The target is a secretion system C-terminal sorting domain-containing protein from unclassified Flavobacteriaceae.

Target sequence: MSCLGLAAQQEAVESFNKNSEEKLAFQLYPNPMTGNTLNIVSDHTGLMSVLVVNILGEVVYETTTYEHFITPNNLKAGIYIVKIMRGGRQGLGRLVVP

Starting antibody Fv, numbered sequentially along each chain: VH: QVQLVQSGAEVKKPGASVKVSCKASGYTFTNGAINWMRQAPGQGLEWMGWIIVGLRMTTYADKFQGRVTFTLDTSISTAYMELSRLRSDDTAVYYCARFEEDDNDKWKSYWGQGTLVTVSS VL: DVVMTQSPLSLPVTLGQPASISCRSSQSLLDEAGITYLHWYLQKPGQSPQLLIYLVSNRASGVPDRFSGSGSGTDFTLKISRVEAEDVGVYYCMQNLNMPITFGQGTKLEIK

Structure prediction before any mutation:
Amino acid sequence: MSCLGLAAQQEAVESFNKNSEEKLAFQLYPNPMTGNTLNIVSDHTGLMSVLVVNILGEVVYETTTYEHFITPNNLKAGIYIVKIMRGGRQGLGRLVVP
Amino acid sequence: QVQLVQSGAEVKKPGASVKVSCKASGYTFTNGAINWMRQAPGQGLEWMGWIIVGLRMTTYADKFQGRVTFTLDTSISTAYMELSRLRSDDTAVYYCARFEEDDNDKWKSYWGQGTLVTVSS
Amino acid sequence: DVVMTQSPLSLPVTLGQPASISCRSSQSLLDEAGITYLHWYLQKPGQSPQLLIYLVSNRASGVPDRFSGSGSGTDFTLKISRVEAEDVGVYYCMQNLNMPITFGQGTKLEIK
């Protein structure tokens, strides 16, 4: 697993999560994302909104689901920010796609 | 067709604040980031930070942390940069910019026309 | 911060002759996903910067094929095979792998 590179962006993600009014605790598996399925396990249930944003700040995948996973097809190799909203809470995570 | 149009030139005294606007058109404003750069007269480009519009996530370069604020008015597709406690060395042209990747994996950049801010005592 | 160092800083060129600009970064611009985040911009006199080359070697839309980019790791080169009058301006390399985004000092290309 590699976390090299976007050190300042990682700090911004951590700061956003700490300062969120309604914080969502969650984990992303696998990371790096070695297949087509990303598991998103959180401390809340219900309808989940997911945004995946590339290094340029563009939304490259968006979905709403009751599942605990997403299948973001056609993500290119790169580093992404994932925004999760569920149960009135939100959080950001960093995703590596090899 | 993508266009970023900035507010006009400003003259300020040291200690004041300035707020530069950047109105976007020709794309979905919430899809992407607005970057802010500046260029002092005769000097190179300096990145001040960005705001990822869809995430409302800001990152400020350390040099500007504590003096700069990025805000948005999504109802009019407009981003703002406010720089406070101005000094004479803040005299520069300020740019907003969008970087994007099109449907064919080609990168594009769009820059505003620039806003001259002059800080003089 | 990643320091981007360009050379030369001033580049007088005869019309129709080739030009070459070097950019060196203080650390590798290759990420763990195998992507290298080095880009080239041109700022023509009185204009905003415009993207020329992205991700080392890809020409942006509308950029003539006389422009090419190459390099890896920390060493990068922009080449113009035959300089035209419209190529006058300041060339910047830029990296966006590490925040803050940083630019080289600029290379001013002039026709002599």

All structures and outcomes here are computed predictions, and none has been measured in an experiment.

Problem 1. In the starting design, the first reference, VH Glu101 in CDR-H3 forms a salt bridge with target Lys76 and a backbone hydrogen bond to the like-charged target Glu58. What does Glu101His do?

Solution. It is predicted to be harmless, but only improvements replace the reference. Histidine contacts target Leu56 and hydrogen-bonds to target Glu58. The pose shifts and VH Arg98 loses its salt bridge to that glutamate, so gains and losses may cancel.

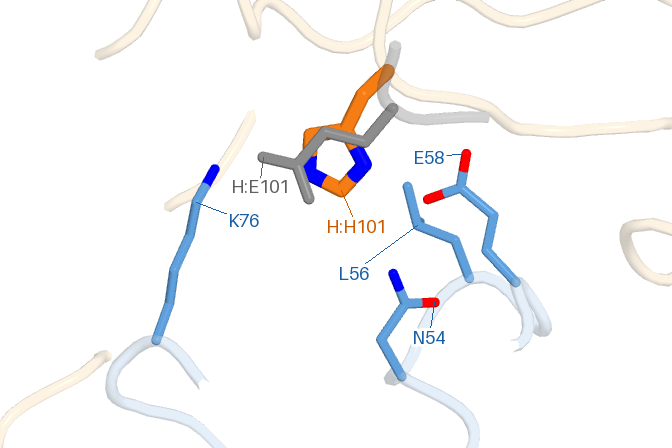
VH Glu101His, with the old side chain gray, the new one orange, and target Asn54, Leu56, Glu58 and Lys76 blue. Only one of the repeated predictions is pictured each time, with dashes for its possible hydrogen bonds; the description keeps to bonds found in a majority of the models.

Problem 2. VH Asp105 in CDR-H3 also forms a salt bridge with target Lys76. How does Asp105Gly fare?

Solution. Predicted affinity holds steady. Glycine only grazes the lysine, which suggests that this salt bridge is dispensable.

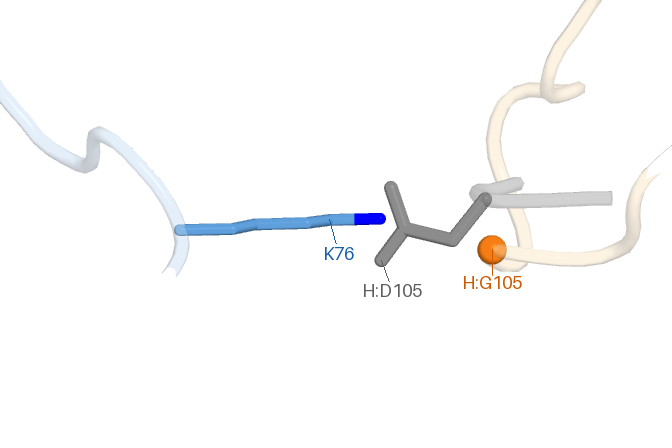
VH Asp105Gly beside target Lys76.

Problem 3. VL Ala33 in CDR-L1 rests against target Ala77 and Gly78. What follows from Ala33Val?

Solution. The calculation has no preference. Valine brushes target Ile79 in a shifted pose, where new contacts with target Met1 may offset those VH Trp50 loses with target Ile55 and Leu56.

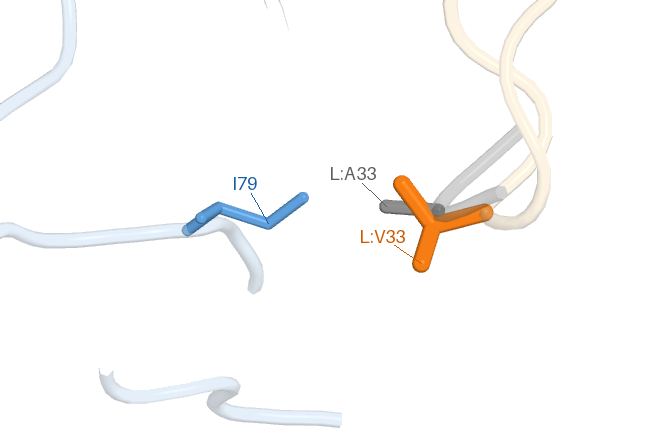
VL Ala33Val near target Ile79, with the old binder laid onto the new pose.

Problem 4. VH Glu101 lies by target Glu58 and pairs with target Lys76. What happens when Glu101Arg reverses its charge?

Solution. The design is predicted to bind worse. No reliable pose emerges, so contacts cannot explain the result.

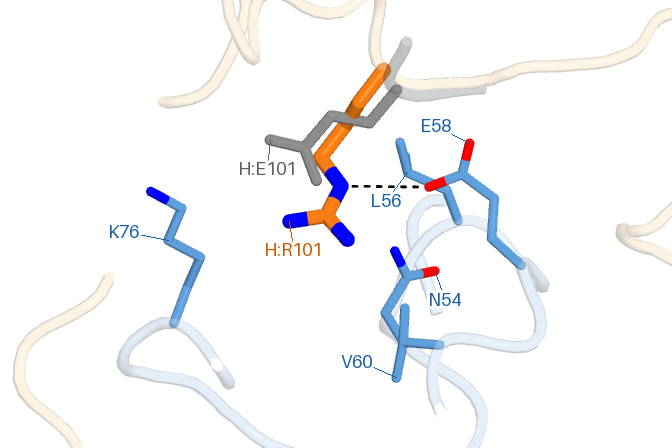
VH Glu101Arg with target Leu56, Glu58 and Lys76.

Problem 5. VH Ala33 in CDR-H1 lightly touches target Leu56 and Gly57. How does Ala33Leu compare?

Solution. It is expected to reduce affinity sharply. The complex cannot be modelled with confidence, though leucine may simply be too large for a spot so near this target loop.

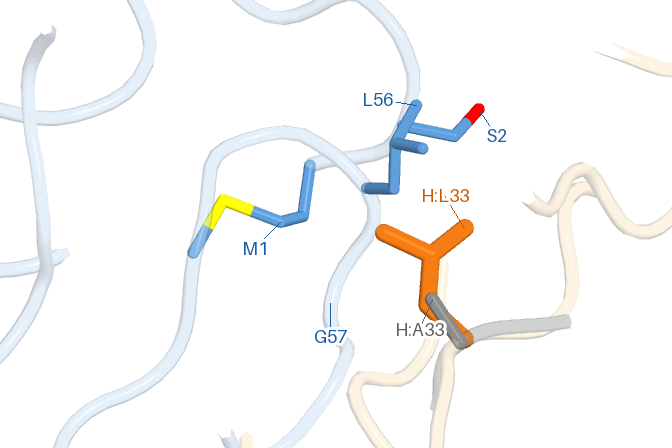
VH Ala33Leu with target Met1, Ser2, Leu56 and Gly57.

Problem 6. VL Asn96 in CDR-L3 skims target Ile55 and Leu56. What is the effect of Asn96Ile?

Solution. The design matches the reference in silico. Isoleucine meets target Cys3, a nonpolar contact that apparently brings little net benefit.

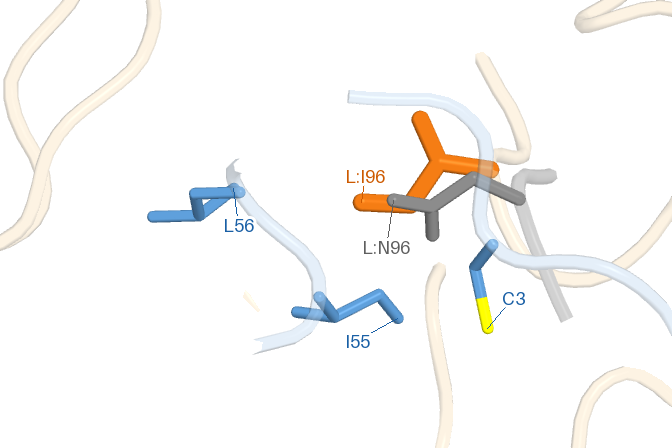
VL Asn96Ile with target Cys3, Ile55 and Leu56.

Problem 7. VH Gly54 in CDR-H2 grazes target Leu51 and Lys83, while VH Glu100 in CDR-H3 sits close to target Glu58. What do Gly54Val and Glu100Ser do together?

Solution. They are expected to enhance affinity greatly, and both enter the reference. Valine makes only glancing contact with target Leu51, Val59 and Lys83, while serine hydrogen-bonds to target Glu58. Relief of repulsion between two acids is a plausible cause, but neither edit is tested alone.

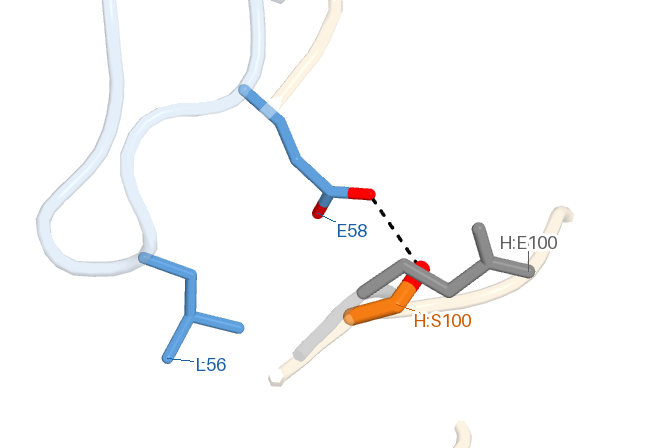
VH Glu100Ser with target Leu56 and Glu58.

Problem 8. VL Asn98 in CDR-L3 brushes Gly5 and Leu6 in a target helix. How does Asn98Tyr perform?

Solution. Predicted binding is about the same. Tyrosine hydrogen-bonds to the backbone of target Gly5 and leans on target Ala7, so extra contacts need not mean a better design.

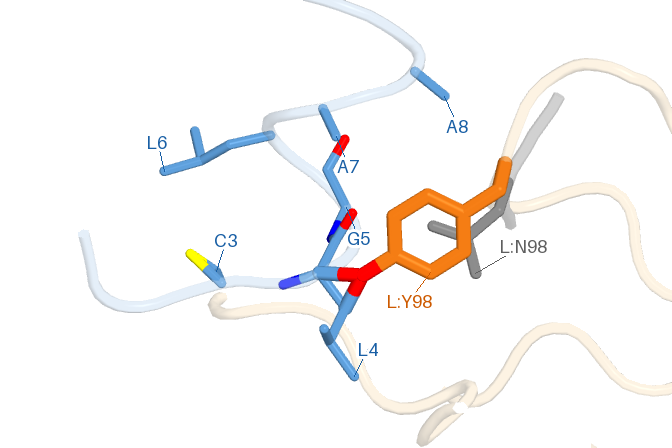
VL Asn98Tyr beside the target stretch from Cys3 to Ala8.

Problem 9. VH Ser100 now hydrogen-bonds to target Glu58. What comes of Ser100Ile?

Solution. The calculation strongly disfavors it. Isoleucine presses against target Glu58, which loses both the hydrogen bond and its salt bridge with VH Arg98. A bulky nonpolar group probably crowds the charge and deprives it of partners.

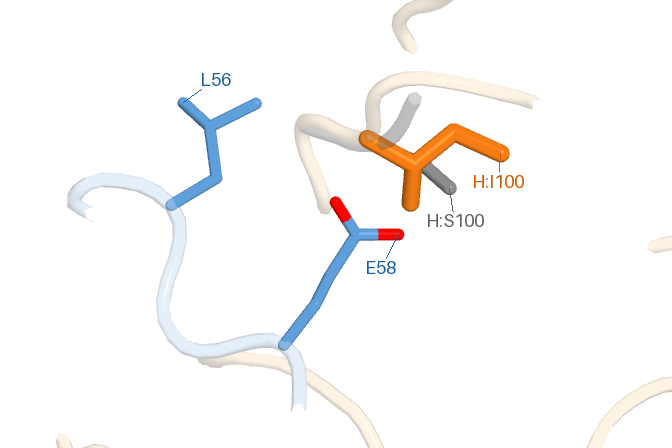
VH Ser100Ile with target Leu56 and Glu58.

Problem 10. VL Pro100 in CDR-L3 has no lasting contact with the target. What does Pro100Arg do?

Solution. This design is predicted to bind better and becomes the reference. Arginine only just reaches target Ala8, but neighboring VL Met99 gains contacts with target Ile55 and Ile81, while VL Ala33 leaves target Ala77. Removing proline may let the loop settle the methionine onto this hydrophobic surface.

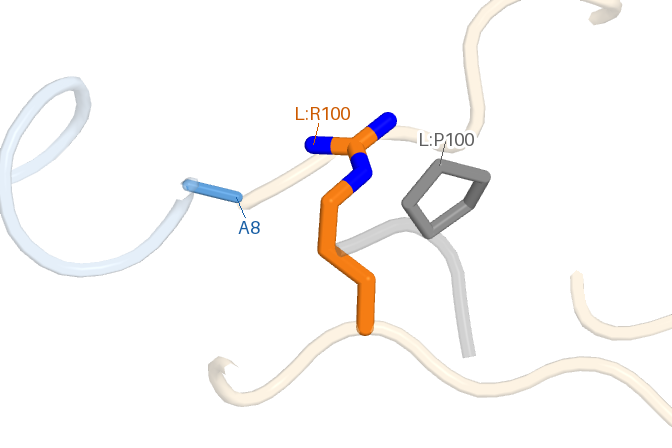
VL Pro100Arg near target Ala8.

Problem 11. VH Glu101 still bonds to target Glu58 through its backbone and pairs with target Lys76. How does Glu101Arg fare in the current reference?

Solution. Here it is predicted to be harmless, and it is not kept. The backbone bond survives and the salt bridge goes. The contrast with Problem 4 suggests that tolerance for arginine depends on the surrounding sequence.

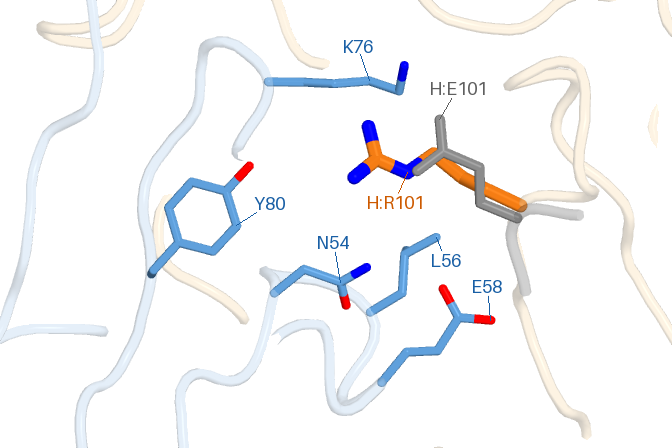
VH Glu101Arg with target Glu58, Lys76 and Tyr80.

Problem 12. VL Arg100 makes faint contact with target Ala8. What follows from Arg100Ser?

Solution. The two perform alike in silico, and arginine stays. Serine has no stable target contact, so the earlier gain probably comes from losing proline more than from adding charge.

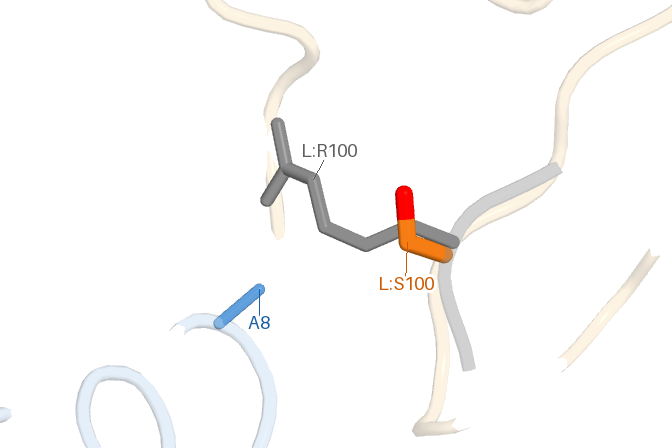
VL Arg100Ser near target Ala8.

Problem 13. VH Gly32 in CDR-H1 shares a backbone hydrogen bond with target Gly57, and VL Ala33 touches target Gly78. What do VH Gly32Ser and VL Ala33Val do together?

Solution. Little change in affinity is expected. Serine loses the bond, but VH Ala33 now makes one to the same target glycine, perhaps compensating. Valine keeps the contact with target Gly78.

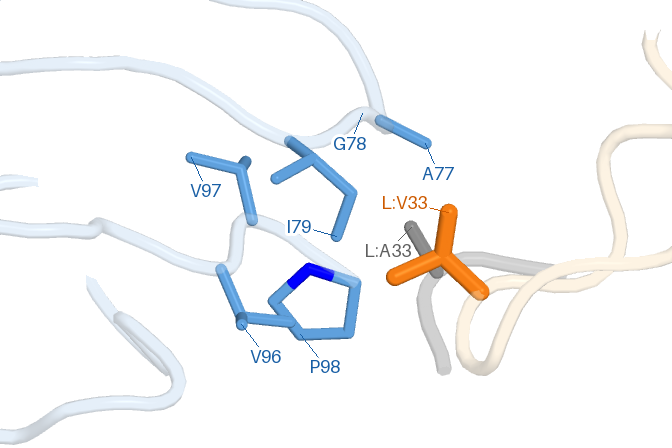
VL Ala33Val with target Ala77, Gly78, Ile79 and Val96.

Problem 14. VL Ile35 in CDR-L1 skims target Ala77 and Gly78. How does Ile35Val compare?

Solution. The calculation favors neither. Valine rests on target Ala77, so the extra carbon of isoleucine seems unnecessary.

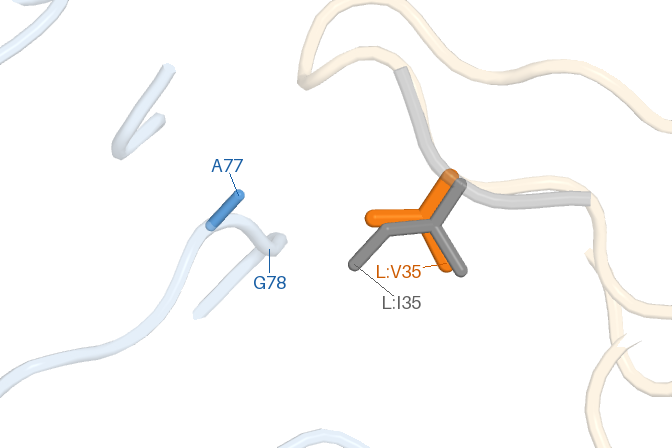
VL Ile35Val with target Ala77 and Gly78.

Problem 15. VH Leu55 in CDR-H2 lies against target strand residues Val53, Ile81 and Lys83, while VL Ile35 grazes target Ala77 and Gly78. What is the effect of VH Leu55Glu with VL Ile35Met?

Solution. The pair is predicted to be harmful. Glutamate touches target Leu51 and forms a salt bridge with target Lys83, but both it and VH Met57 lose target Ile81. The new VL methionine stays peripheral. Lost hydrophobic packing may outweigh the charge pair, although the edits are not separated.

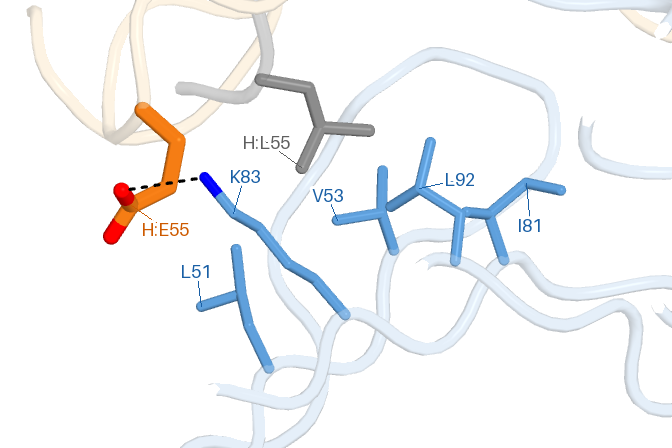
VH Leu55Glu with target Leu51, Val53, Ile81 and Lys83.

Problem 16. VL Tyr37 in CDR-L1 sits against target Ile55. How does Tyr37Leu perform?

Solution. It outperforms the reference in silico and is carried forward. Leucine touches the same target residue, so the contacts do not explain the gain. A smaller aliphatic side chain may fit the isoleucine more comfortably.

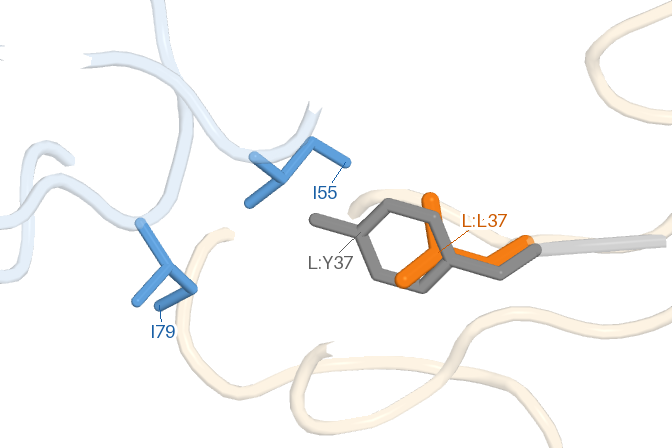
VL Tyr37Leu with target Ile55 and Ile79.

Problem 17. VH Met57 in CDR-H2 contacts target Ile81, and VH Ser100 hydrogen-bonds to target Glu58. What comes of Met57Leu with Ser100Ala?

Solution. The design is predicted to bind about as well, and neither edit is kept. Leucine contacts target Phe16 and Leu92 instead, while alanine gives up the hydrogen bond. Unless the edits offset each other, being small and uncharged may matter more at VH position 100 than that bond.

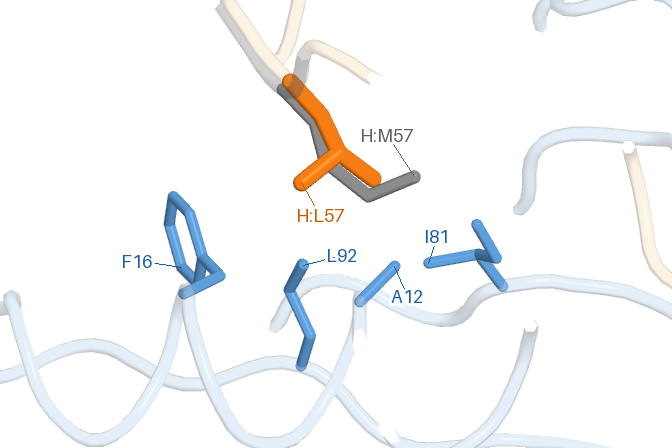
VH Met57Leu with target Ala12, Phe16, Ile81 and Leu92.

Problem 18. VH Ile52 in CDR-H2 rests on target Gly57, and VH Arg98 in CDR-H3 forms a salt bridge with target Glu58. How do Ile52Ser and Arg98Glu fare together?

Solution. The design underperforms in silico. Neither new residue holds a target contact, VH Gly32 loses its bond to target Gly57, and VH Trp50 leaves target Ile55. The hold on this loop probably loosens, and either edit or both could be responsible.

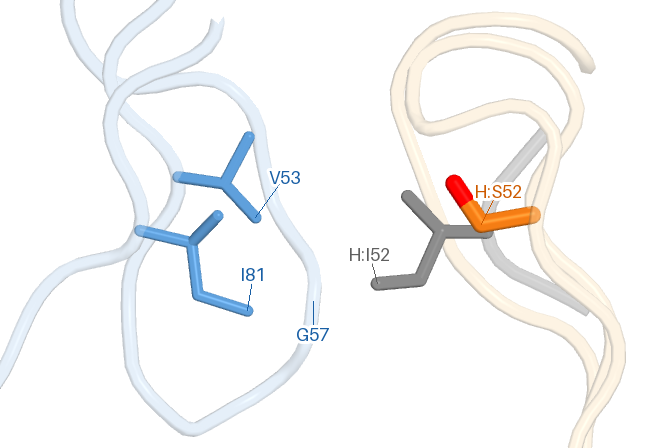
VH Ile52Ser with target Val53, Gly57 and Ile81.

The best design overall is that of Problem 16, carrying VH Gly54Val and Glu100Ser with VL Tyr37Leu and Pro100Arg. It is predicted to bind far better than the start, with a confidently modelled interface.

Final design: VH: QVQLVQSGAEVKKPGASVKVSCKASGYTFTNGAINWMRQAPGQGLEWMGWIIVVLRMTTYADKFQGRVTFTLDTSISTAYMELSRLRSDDTAVYYCARFSEDDNDKWKSYWGQGTLVTVSS VL: DVVMTQSPLSLPVTLGQPASISCRSSQSLLDEAGITLLHWYLQKPGQSPQLLIYLVSNRASGVPDRFSGSGSGTDFTLKISRVEAEDVGVYYCMQNLNMRITFGQGTKLEIK

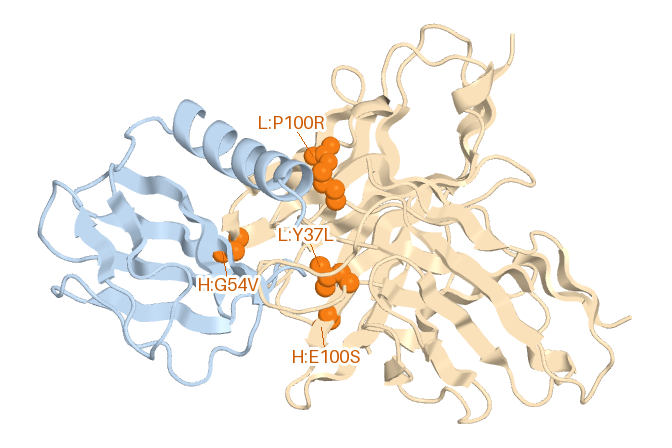
The final complex, with the target pale blue, the binder pale orange, and side chains that differ from the start as orange spheres.

The predictions favor a binder that surrounds the target loop from Ile55 to Val59. Nonpolar side chains (VH Trp50, Ile52 and Trp107, and VL Leu37 and Met99) cover target Ile55, Leu56 and Gly57, while CDR-H1 hydrogen-bonds to the loop's backbone. Target Glu58 appears best served by a positive partner at VH position 98 and a small, uncharged residue at VH position 100.

Beyond that loop, the favored designs keep hydrophobic VH Leu55 against target Val53 and Ile81, and have arginine or serine in place of proline at VL position 100. VL Glu32 pairs with target Arg94, though its importance is untested. Either salt bridge to target Lys76 can be spared in some settings, and the single edits at VL positions 33, 35, 96 and 98 change little.

The calculation disfavors bulky nonpolar residues at VH positions 33 and 100. With less certainty, because the edits come in pairs, it also argues against an acid at VH position 55 or 98 and a small polar residue at VH position 52.